# Replacements in an antibody Fv against an SCP-2 family protein

The target was an SCP-2 sterol transfer family protein from Pseudomonadota, possibly a single domain of it.

Target sequence: MSEFIQKIVTGINGKIDGVDMSKSIALNIKDEGFIIIDDQGARAEEAEADCTISCSAKTFKGLVDGSVNPMTAVMMGKIKIGGDKMVAMNLGKIFG

Starting Fv, numbered sequentially along each chain: VH: QITLKESGPTLVKPTQTLTLTCTFSGFSLSAIYLFISWIRQPPGKALEWLASITANDKKYYNPSLKSRLTVTKDTSKNQVVLTMTNMDPVDTATYYCARGERGRFGYWGQGTLVTVSS VL: DIQMTQSPSSLSTSVGDRVTITCRASQDIEDLLAWYQQKPGKAPKLLIYDATTLQSGVASRFSGSGSGTDFTFTISSLQPEDVATYFCQQKYDHPTTFGQGTKLEIK

The predicted pose of the binder on its target:
């Protein structure tokens, strides 16, 4: 598990309080690893989820620091969303 | 059948404003990863992206031309309109509208040649 | 703006030959690159997106490779109908930009 992935897991767990996590999100960060987020929190694990979100580490860092607009990133194909796309809105609450 | 078609004047005088309409059919501009773009190609030169408009009315402009461009849409008519002010002979090009999907252009209109000359 | 530089600018070769065209980005664009074919008087046709993914309905003799700054487009066995101009597009950042094109002819 990379230091990058561990930092993200820690950051998400510090921010998910009050966010509806009844449906799960899987993050696939290219060349870094996988994160599952559900009602038990975030952890470094590859798992099936209600929504999958895939992007590069650079794009993910930009989403976190606000330099990448999520909707523009989807439009340009920097973020790929699979499964229940409504669930992806919860991730916006965590980062926003 | 997905189609797009450009319409508007083919001859414009310097300083005039160009208005082009893209009429599309066979799809709805409804998904957040879909957009309509205007892209031009001067004779023998590379394509140049001008502007894009998304389903939720987000608009993007080429920074080098932003002060001259306006893009709007009429969802009820399946139309997207480009306005480009202060035309100059260097703006002579074939103007295309294209459907974008996740940054790539899978469907294009036939293009319309716009000549800017006295 | 991200500059896209293609090589060569033109190419004349024989039916059945392998054709290789390169595209270089002025900065790292990951795999966010597409290849288009354009015949005289016609609109571009999308062949490949995300550097390597073949668009639906496109012949398997077309392929793409590369990531970062250096990308290659290949026709494994040139056919007469492949006479066209080919160009790349980066979709990494606004404004999206295109290469100047490579004109492909049959000798």
């Amino acid at each position: 598990m990379s230091e990058f992935i561990q930092k993200i897991v820690t950051g998400i767990n510090g921010k998910i309080d009050g966010v509806d996590m009844s449906k799960s999100i899987a993050l696939n960060i290219k060349d870094e690893g996988f994160i599952i987020i559900d009602d038990q929190g975030a952890r470094a694990e590859e798992a099936e989820a209600d929504c999958t979100i895939s992007c590069s580490a650079k794009t993910f860092k930009g989403l976190v620091d606000g330099s990448v607009n999520p909707m523009t990133a989807v439009m340009m194909g920097k973020i790929k969303i699979g499964g229940d796309k409504m669930v992806a809105m919860n991730l916006g609450k965590i980062f926003g | 059948q997905i189609t797009l078609k450009e319409s508007g004047p083919t001859l414009v005088k310097p300083t005039q404003t160009l208005t082009l309409t893209c009429t599309f059919s066979g799809f709805s501009l409804s998904a957040i990863y879909l957009f309509i773009s205007w892209i031009r190609q001067p004779p023998g030169k590379a394509l140049e992206w001008l502007a894009s408009i998304t389903a939720n009315d987000k608009k993007y402009y080429n920074p080098s031309l932003k002060s001259r461009l306006t893009v709007t849409k009429d969802t009820s008519k399946n139309q997207v309109v480009l306005t480009m002010t202060n035309m100059d002979p260097v703006d002579t090009a074939t103007y295309y509208c294209a459907r974008g999907e996740r940054g790539r252009f899978g469907y294009w209109g036939q293009g319309t040649l716009v000549t800017v000359s006295s | 703006d991200i500059q896209m530089t293609q090589s060569p600018s033109s190419l004349s070769t024989s039916v059945g030959d392998r054709v290789t065209i390169t595209c270089r980005a002025s900065q790292d664009i990951e795999d966010l690159l597409a290849w288009y074919q354009q015949k005289p008087g016609k609109a571009p046709k999308l062949l490949i997106y995300d550097a390597t993914t073949l668009q639906s309905g496109v012949a398997s003799r077309f392929s793409g490779s590369g990531s970062g700054t250096d990308f290659t487009f290949t026709i494994s066995s040139l056919q007469p109908e492949d006479v066209a101009t080919y160009f790349c597009q980066q979709k990494y950042d606004h404004p999206t930009t295109f290469g100047q094109g490579t004109k492909l002819e049959i000798k």

All structures and binding effects described here were predicted by computation, and none was measured.

## 1. Heavy Y60S and light L32D

With heavy Y60S and light L32D, predicted affinity fell far below that of the starting design, the initial reference. Heavy Y60 had hydrogen-bonded to target T72 and rested against T72 and M75, while light L32 lay against target K78. The mutant could not be placed reliably on the target. Both replacements removed nonpolar surface, a plausible cause, although neither could be blamed alone.

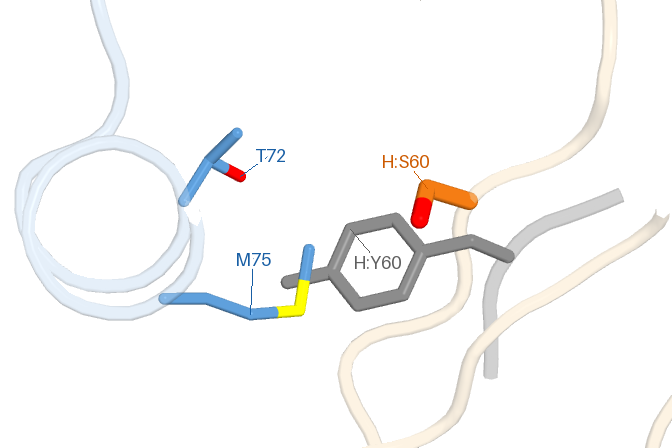
Heavy Y60S beside target T72 and M75, with the old side chain gray, the new one orange and target residues blue. Only one of the repeated predictions is pictured each time, with dashes for its possible hydrogen bonds; a bond that most other predictions lack is treated as absent in the text.

## 2. Light E30Y and light K91I

Light E30Y and K91I together were predicted to destabilize the complex severely. In the reference, light E30 hydrogen-bonded to target S56, and light K91 to the backbone of target M76. No dependable binding arrangement emerged for the mutant. Isoleucine's side chain cannot donate a hydrogen bond and tyrosine differs from glutamate in charge and shape, so either contact may have suffered.

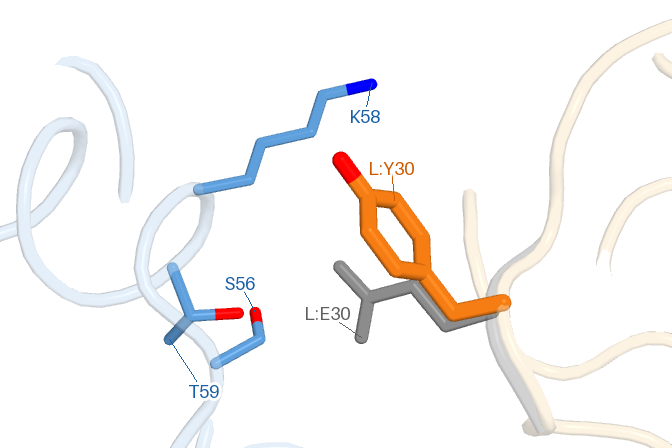
Light E30Y, overlaid on the reference pose, near target S56, K58 and T59.

## 3. Heavy F35W

The heavy F35W mutant scored below the reference. Phenylalanine, in CDR-H1, had packed against target M75, but with tryptophan the binding geometry became uncertain. Aromatic rings generally pair well with methionine, which suggests that the difficulty lay in fitting the larger ring.

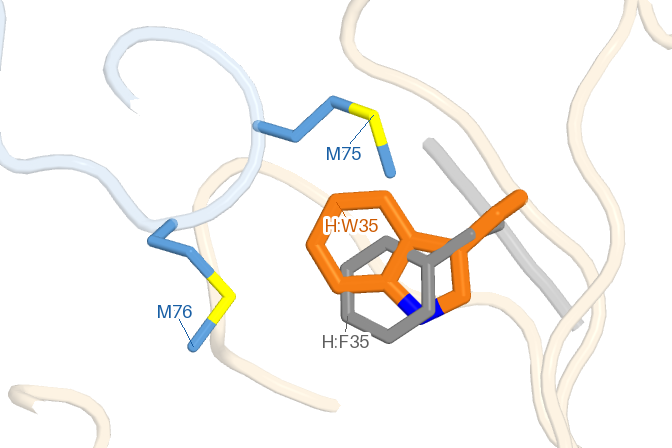
Heavy F35W beside target M75 and M76.

## 4. Light D31S

Light D31S left predicted affinity about the same, and aspartate was retained. Its salt bridge to target K30 disappeared in the mutant, where serine found no lasting partner. The bridge apparently contributed little, as often happens when water competes for both charges.

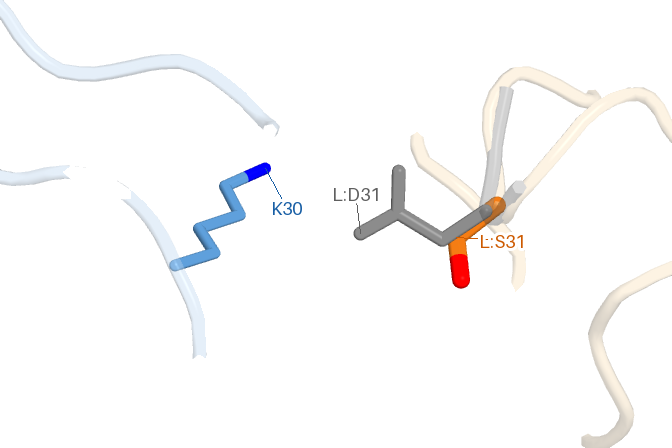
Light D31S near target K30.

## 5. Heavy R102K and light D31T

Predicted affinity fell sharply with heavy R102K and light D31T. Heavy R102 had lain against target G77 and shared a main-chain hydrogen bond with target M75, while light D31 paired with target K30. The mutant had no trustworthy pose. Since lysine kept the positive charge and the salt bridge had seemed dispensable, the contacts did not explain so large a loss.

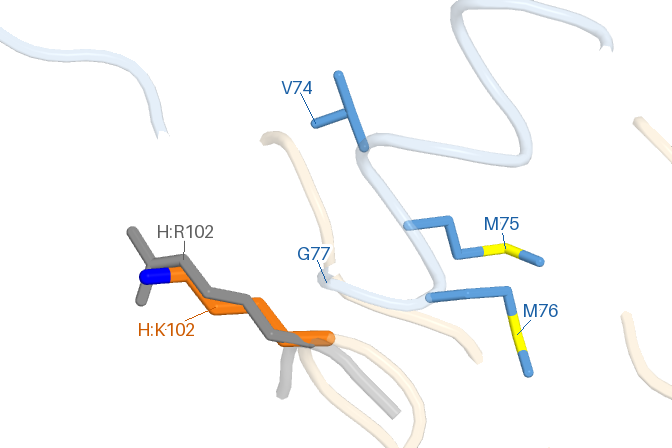
Heavy R102K with target V74, M75, M76 and G77.

## 6. Heavy G103S and light D31E

Combining heavy G103S with light D31E gave a mutant that scored far below the reference. Heavy G103, in CDR-H3, had hydrogen-bonded backbone to backbone with target M75, and light D31 had bridged to target K30. New contacts could not be assigned with confidence. A close main-chain approach may require glycine's small size or flexibility, though the longer light-chain acid could also have contributed.

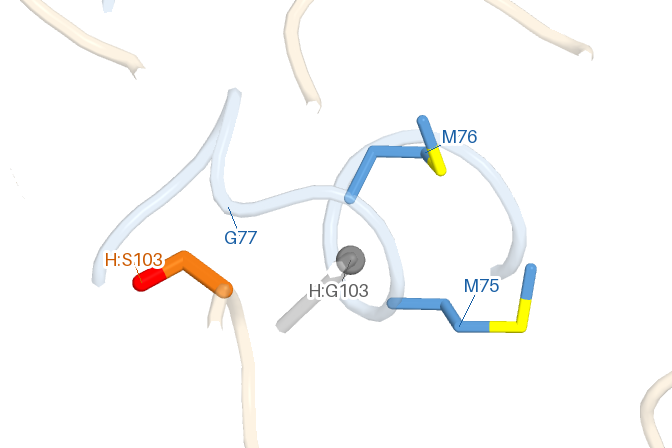
Heavy G103S near target M75, M76 and G77.

## 7. Heavy G103L and light H94S

Heavy G103L with light H94S was predicted to destabilize the complex greatly. Heavy G103 had bonded to the target M75 backbone, and light H94 had leaned on target M76. The mutant's placement was unreliable. Leucine may have crowded one methionine, or serine may have left the other uncovered; the effects were not separated.

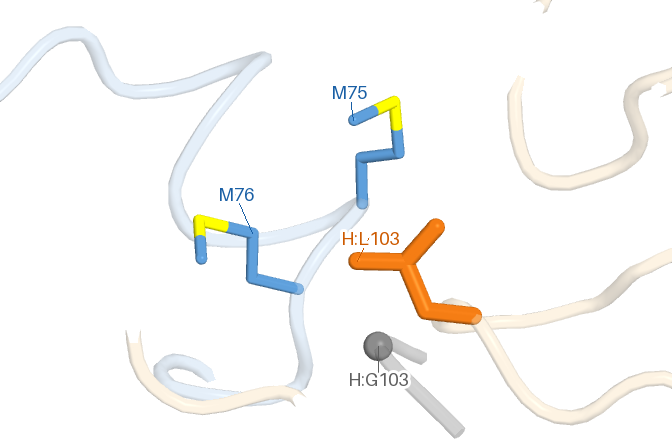
Heavy G103L beside target M75 and M76.

## 8. Heavy R102I

Heavy R102I scored about level with the reference and was not kept. Arginine's contact with target G77 and its backbone bond to M75 gave way to packing on target K85. Heavy I32 shifted from target V74 to M71, heavy Y33 met target K85, and light D31 gained a salt bridge to target K80. These gains may have offset the losses.

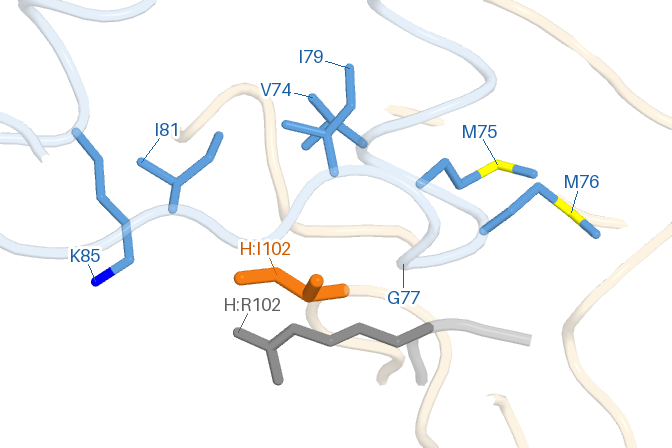
Heavy R102I among target residues including M75, G77 and K85.

## 9. Light E30A and light L32W

Light E30A and L32W brought a steep fall in predicted affinity. The original residues had, respectively, hydrogen-bonded to target S56 and packed against target K78. No convincing pose was found for the mutant. Alanine lacks a polar side chain and tryptophan is much bulkier than leucine, so a lost bond, crowding or both may have been responsible.

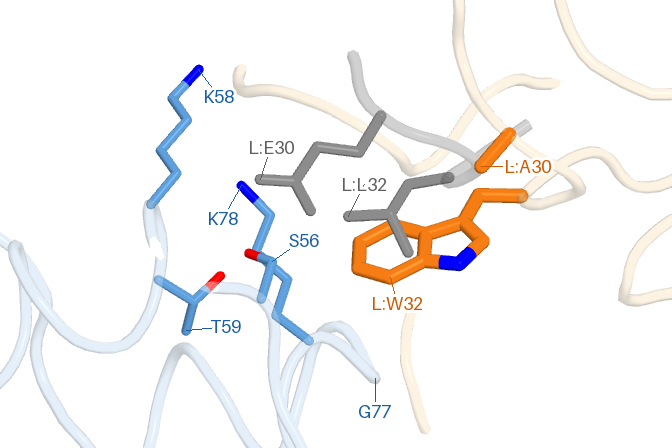
Light L32W and E30A with target S56, K58, T59, G77 and K78.

## 10. Heavy G103E and light E30T

The mutant carrying heavy G103E and light E30T scored far below the reference. Its pose was too uncertain to show what became of the hydrogen bonds to target M75 and S56. Serine, leucine and glutamate at heavy 103 had each accompanied a large loss, consistent with a need for glycine, but always alongside another replacement.

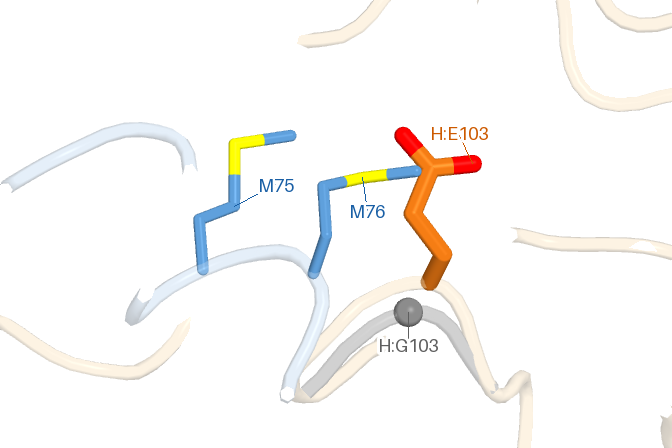
Heavy G103E, overlaid on the reference pose, near target M75 and M76.

## 11. Heavy Y33E and light T96I

With heavy Y33E and light T96I, predicted affinity rose greatly, and this mutant became the reference. Heavy Y33 had only grazed target V74 and M75, whereas glutamate formed a salt bridge with target K85. Light T96 had made no consistent contact, whereas isoleucine packed against target M76.

Each new side chain suited its partner: an acid met a lysine, and a hydrocarbon met a methionine. Because the replacements came together, their shares of the gain remained unknown.

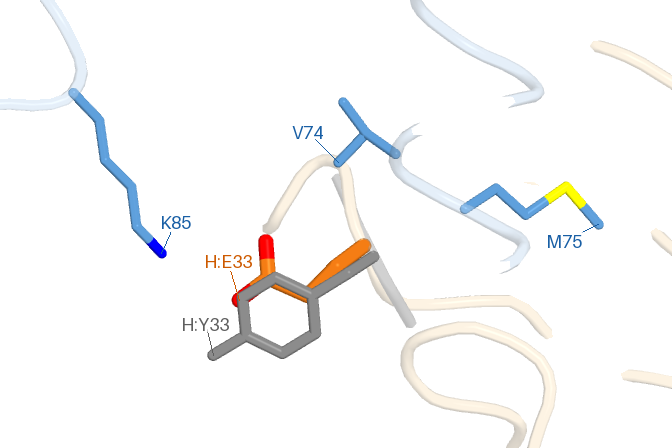
Heavy Y33E with target V74, M75 and K85.

## 12. Heavy I32Y

Heavy I32Y made no appreciable difference to predicted affinity, so isoleucine stayed. Tyrosine preserved the packing against target M71 and V74 and also reached target K85. The position seemed to have room for a ring without profiting from the added contact.

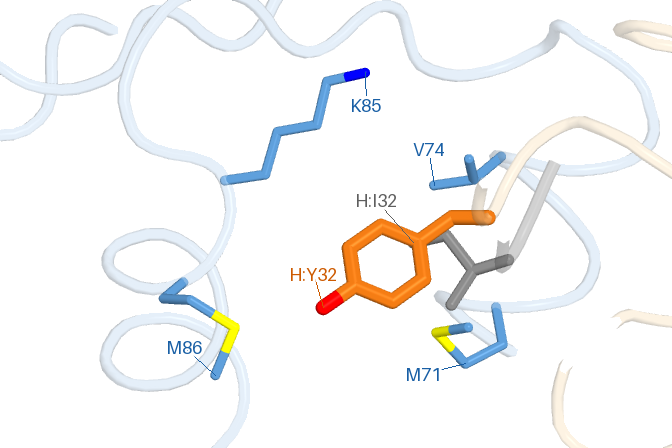
Heavy I32Y near target M71, V74, K85 and M86.

## 13. Heavy E101D and light D31N

Heavy E101D and light D31N were together predicted to destabilize the complex. Either acid at heavy 101 merely brushed target M75. Light D31 had only a glancing contact with target K30 in this reference, and asparagine had no persistent one. Removing a negative charge near a lysine might have mattered, but these marginal contacts did not account for the decline.

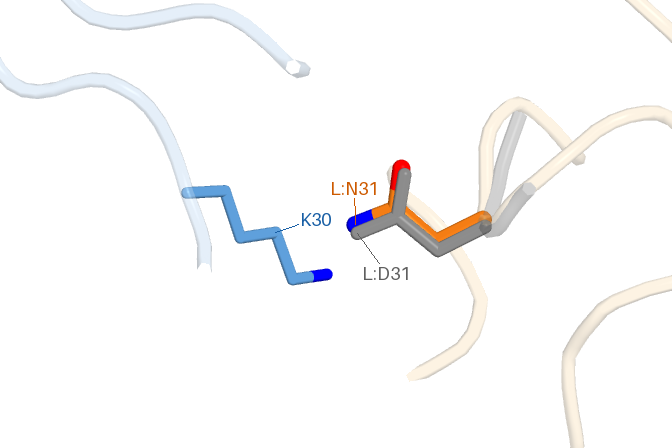
Light D31N near target K30.

## 14. Light Y92D

Light Y92D was predicted to stabilize the complex and was carried into the reference. Tyrosine, in CDR-L3, had hydrogen-bonded to target K58 and packed against target K78. Aspartate formed salt bridges with both lysines and preserved the backbone hydrogen bond to K78.

Elsewhere, light D28 gained a backbone hydrogen bond to target K58, light E30 settled against that lysine, and light K91 packed against target M76. Complementary charge appeared to suit this basic patch better than an aromatic ring.

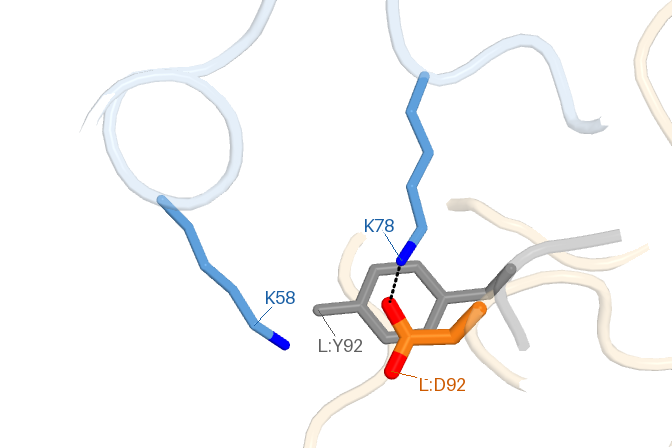
Light Y92D with target K58 and K78.

## 15. Light H94L

Predicted affinity held steady with light H94L, which was not adopted. Leucine lay against target M76 as histidine had, and heavy I32 picked up a contact with target K85. Covering the methionine seemed to matter more here than histidine's polarity.

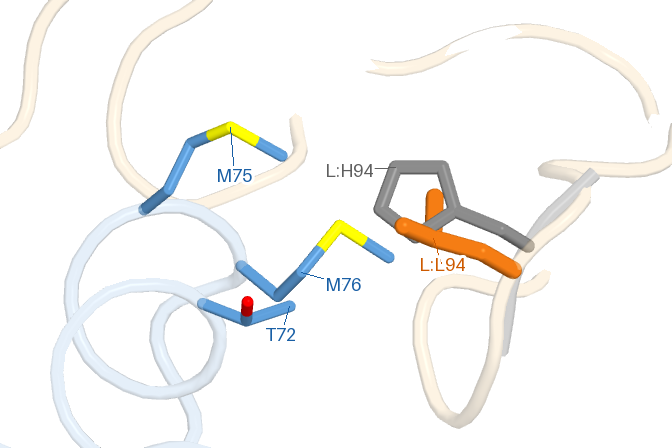
Light H94L beside target T72, M75 and M76.

## 16. Heavy E101F

The heavy E101F mutant roughly matched the reference, which stayed unchanged. Phenylalanine, like glutamate, scarcely reached target M75, and a new salt bridge between light D50 and target K80 brought no evident benefit. Tolerance of such different chemistry suggested a minor role for heavy 101.

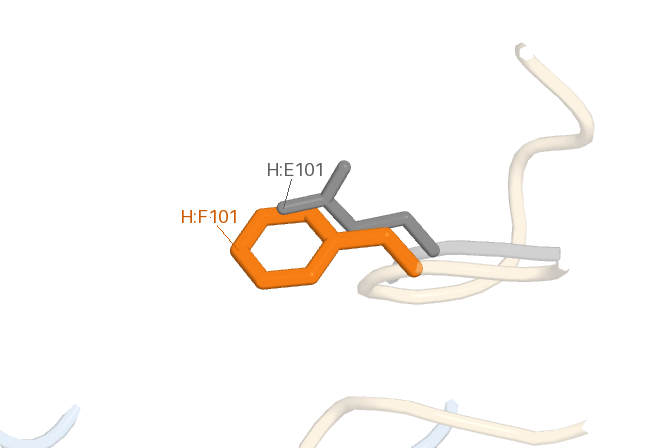
Heavy E101F, with no target residue close enough to be drawn.

## 17. Heavy G106D and light H94L

Heavy G106D with light H94L scored about the same as the reference, and neither was kept. Neither glycine nor aspartate at heavy 106 engaged the target steadily, while leucine again took over histidine's contact with target M76. The result fitted an essentially unaltered interface.

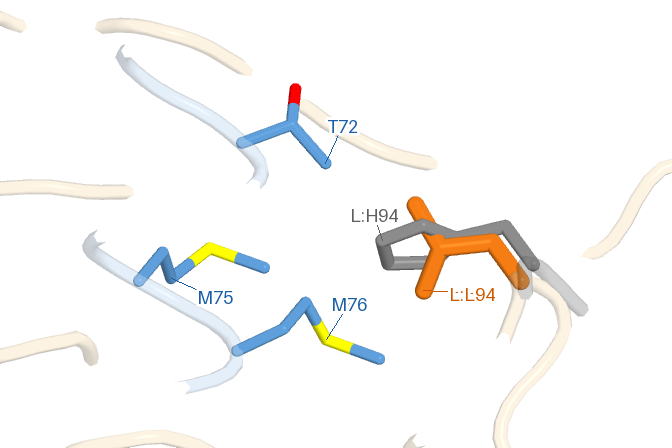
Light H94L with target T72, M75 and M76.

## 18. Light E30Y

Predicted affinity fell with light E30Y alone, and glutamate was retained. Glutamate had hydrogen-bonded to target S56 and rested on target K58. Tyrosine touched both but lost the hydrogen bond, and the salt bridge from heavy E33 to target K85 also vanished. Packing apparently could not make up for these polar interactions. This replacement may also have contributed to the loss in mutant 2, although the reference differed.

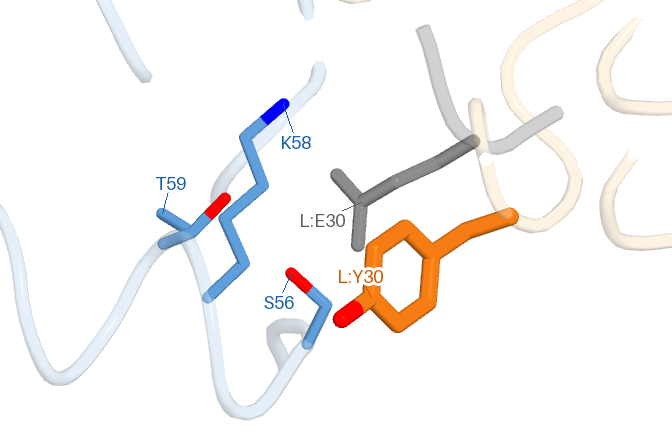
Light E30Y near target S56, K58 and T59.

## What the target wants from a binder

The best design was mutant 14, carrying heavy Y33E, light Y92D and light T96I. It scored far above the starting design, and its interface was predicted with moderate confidence.

Final sequence: VH: QITLKESGPTLVKPTQTLTLTCTFSGFSLSAIELFISWIRQPPGKALEWLASITANDKKYYNPSLKSRLTVTKDTSKNQVVLTMTNMDPVDTATYYCARGERGRFGYWGQGTLVTVSS VL: DIQMTQSPSSLSTSVGDRVTITCRASQDIEDLLAWYQQKPGKAPKLLIYDATTLQSGVASRFSGSGSGTDFTFTISSLQPEDVATYFCQQKDDHPITFGQGTKLEIK

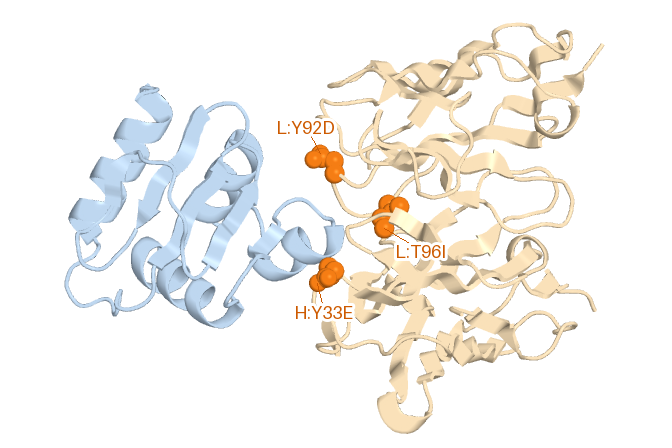
The whole final complex, with the target pale blue, the binder pale orange and side chains that differ from the start as orange spheres.

The predictions favored nonpolar packing around the target's methionines. Heavy F35, T54 and Y60 surrounded target M75, with Y60 also hydrogen-bonding to target T72. Light K91, H94 and I96 covered target M76, and leucine served about as well at light 94. Isoleucine or tyrosine at heavy 32 suited target M71 and V74, while glycine at heavy 103 appeared to allow the backbone bond to target M75.

Around this core, the predictions favored acids facing lysines: light D92 at target K58 and K78, light E30 at target S56 and K58, and heavy E33, tested only with light I96, at target K85. Not every charge was needed, since serine at light 31 and isoleucine at heavy 102 were each tolerated.

The clearest replacements to avoid were tryptophan at heavy 35 and tyrosine at light 30. On the less direct evidence of paired replacements, the predictions also favored leaving heavy Y60, heavy G103, light L32 and light K91 intact.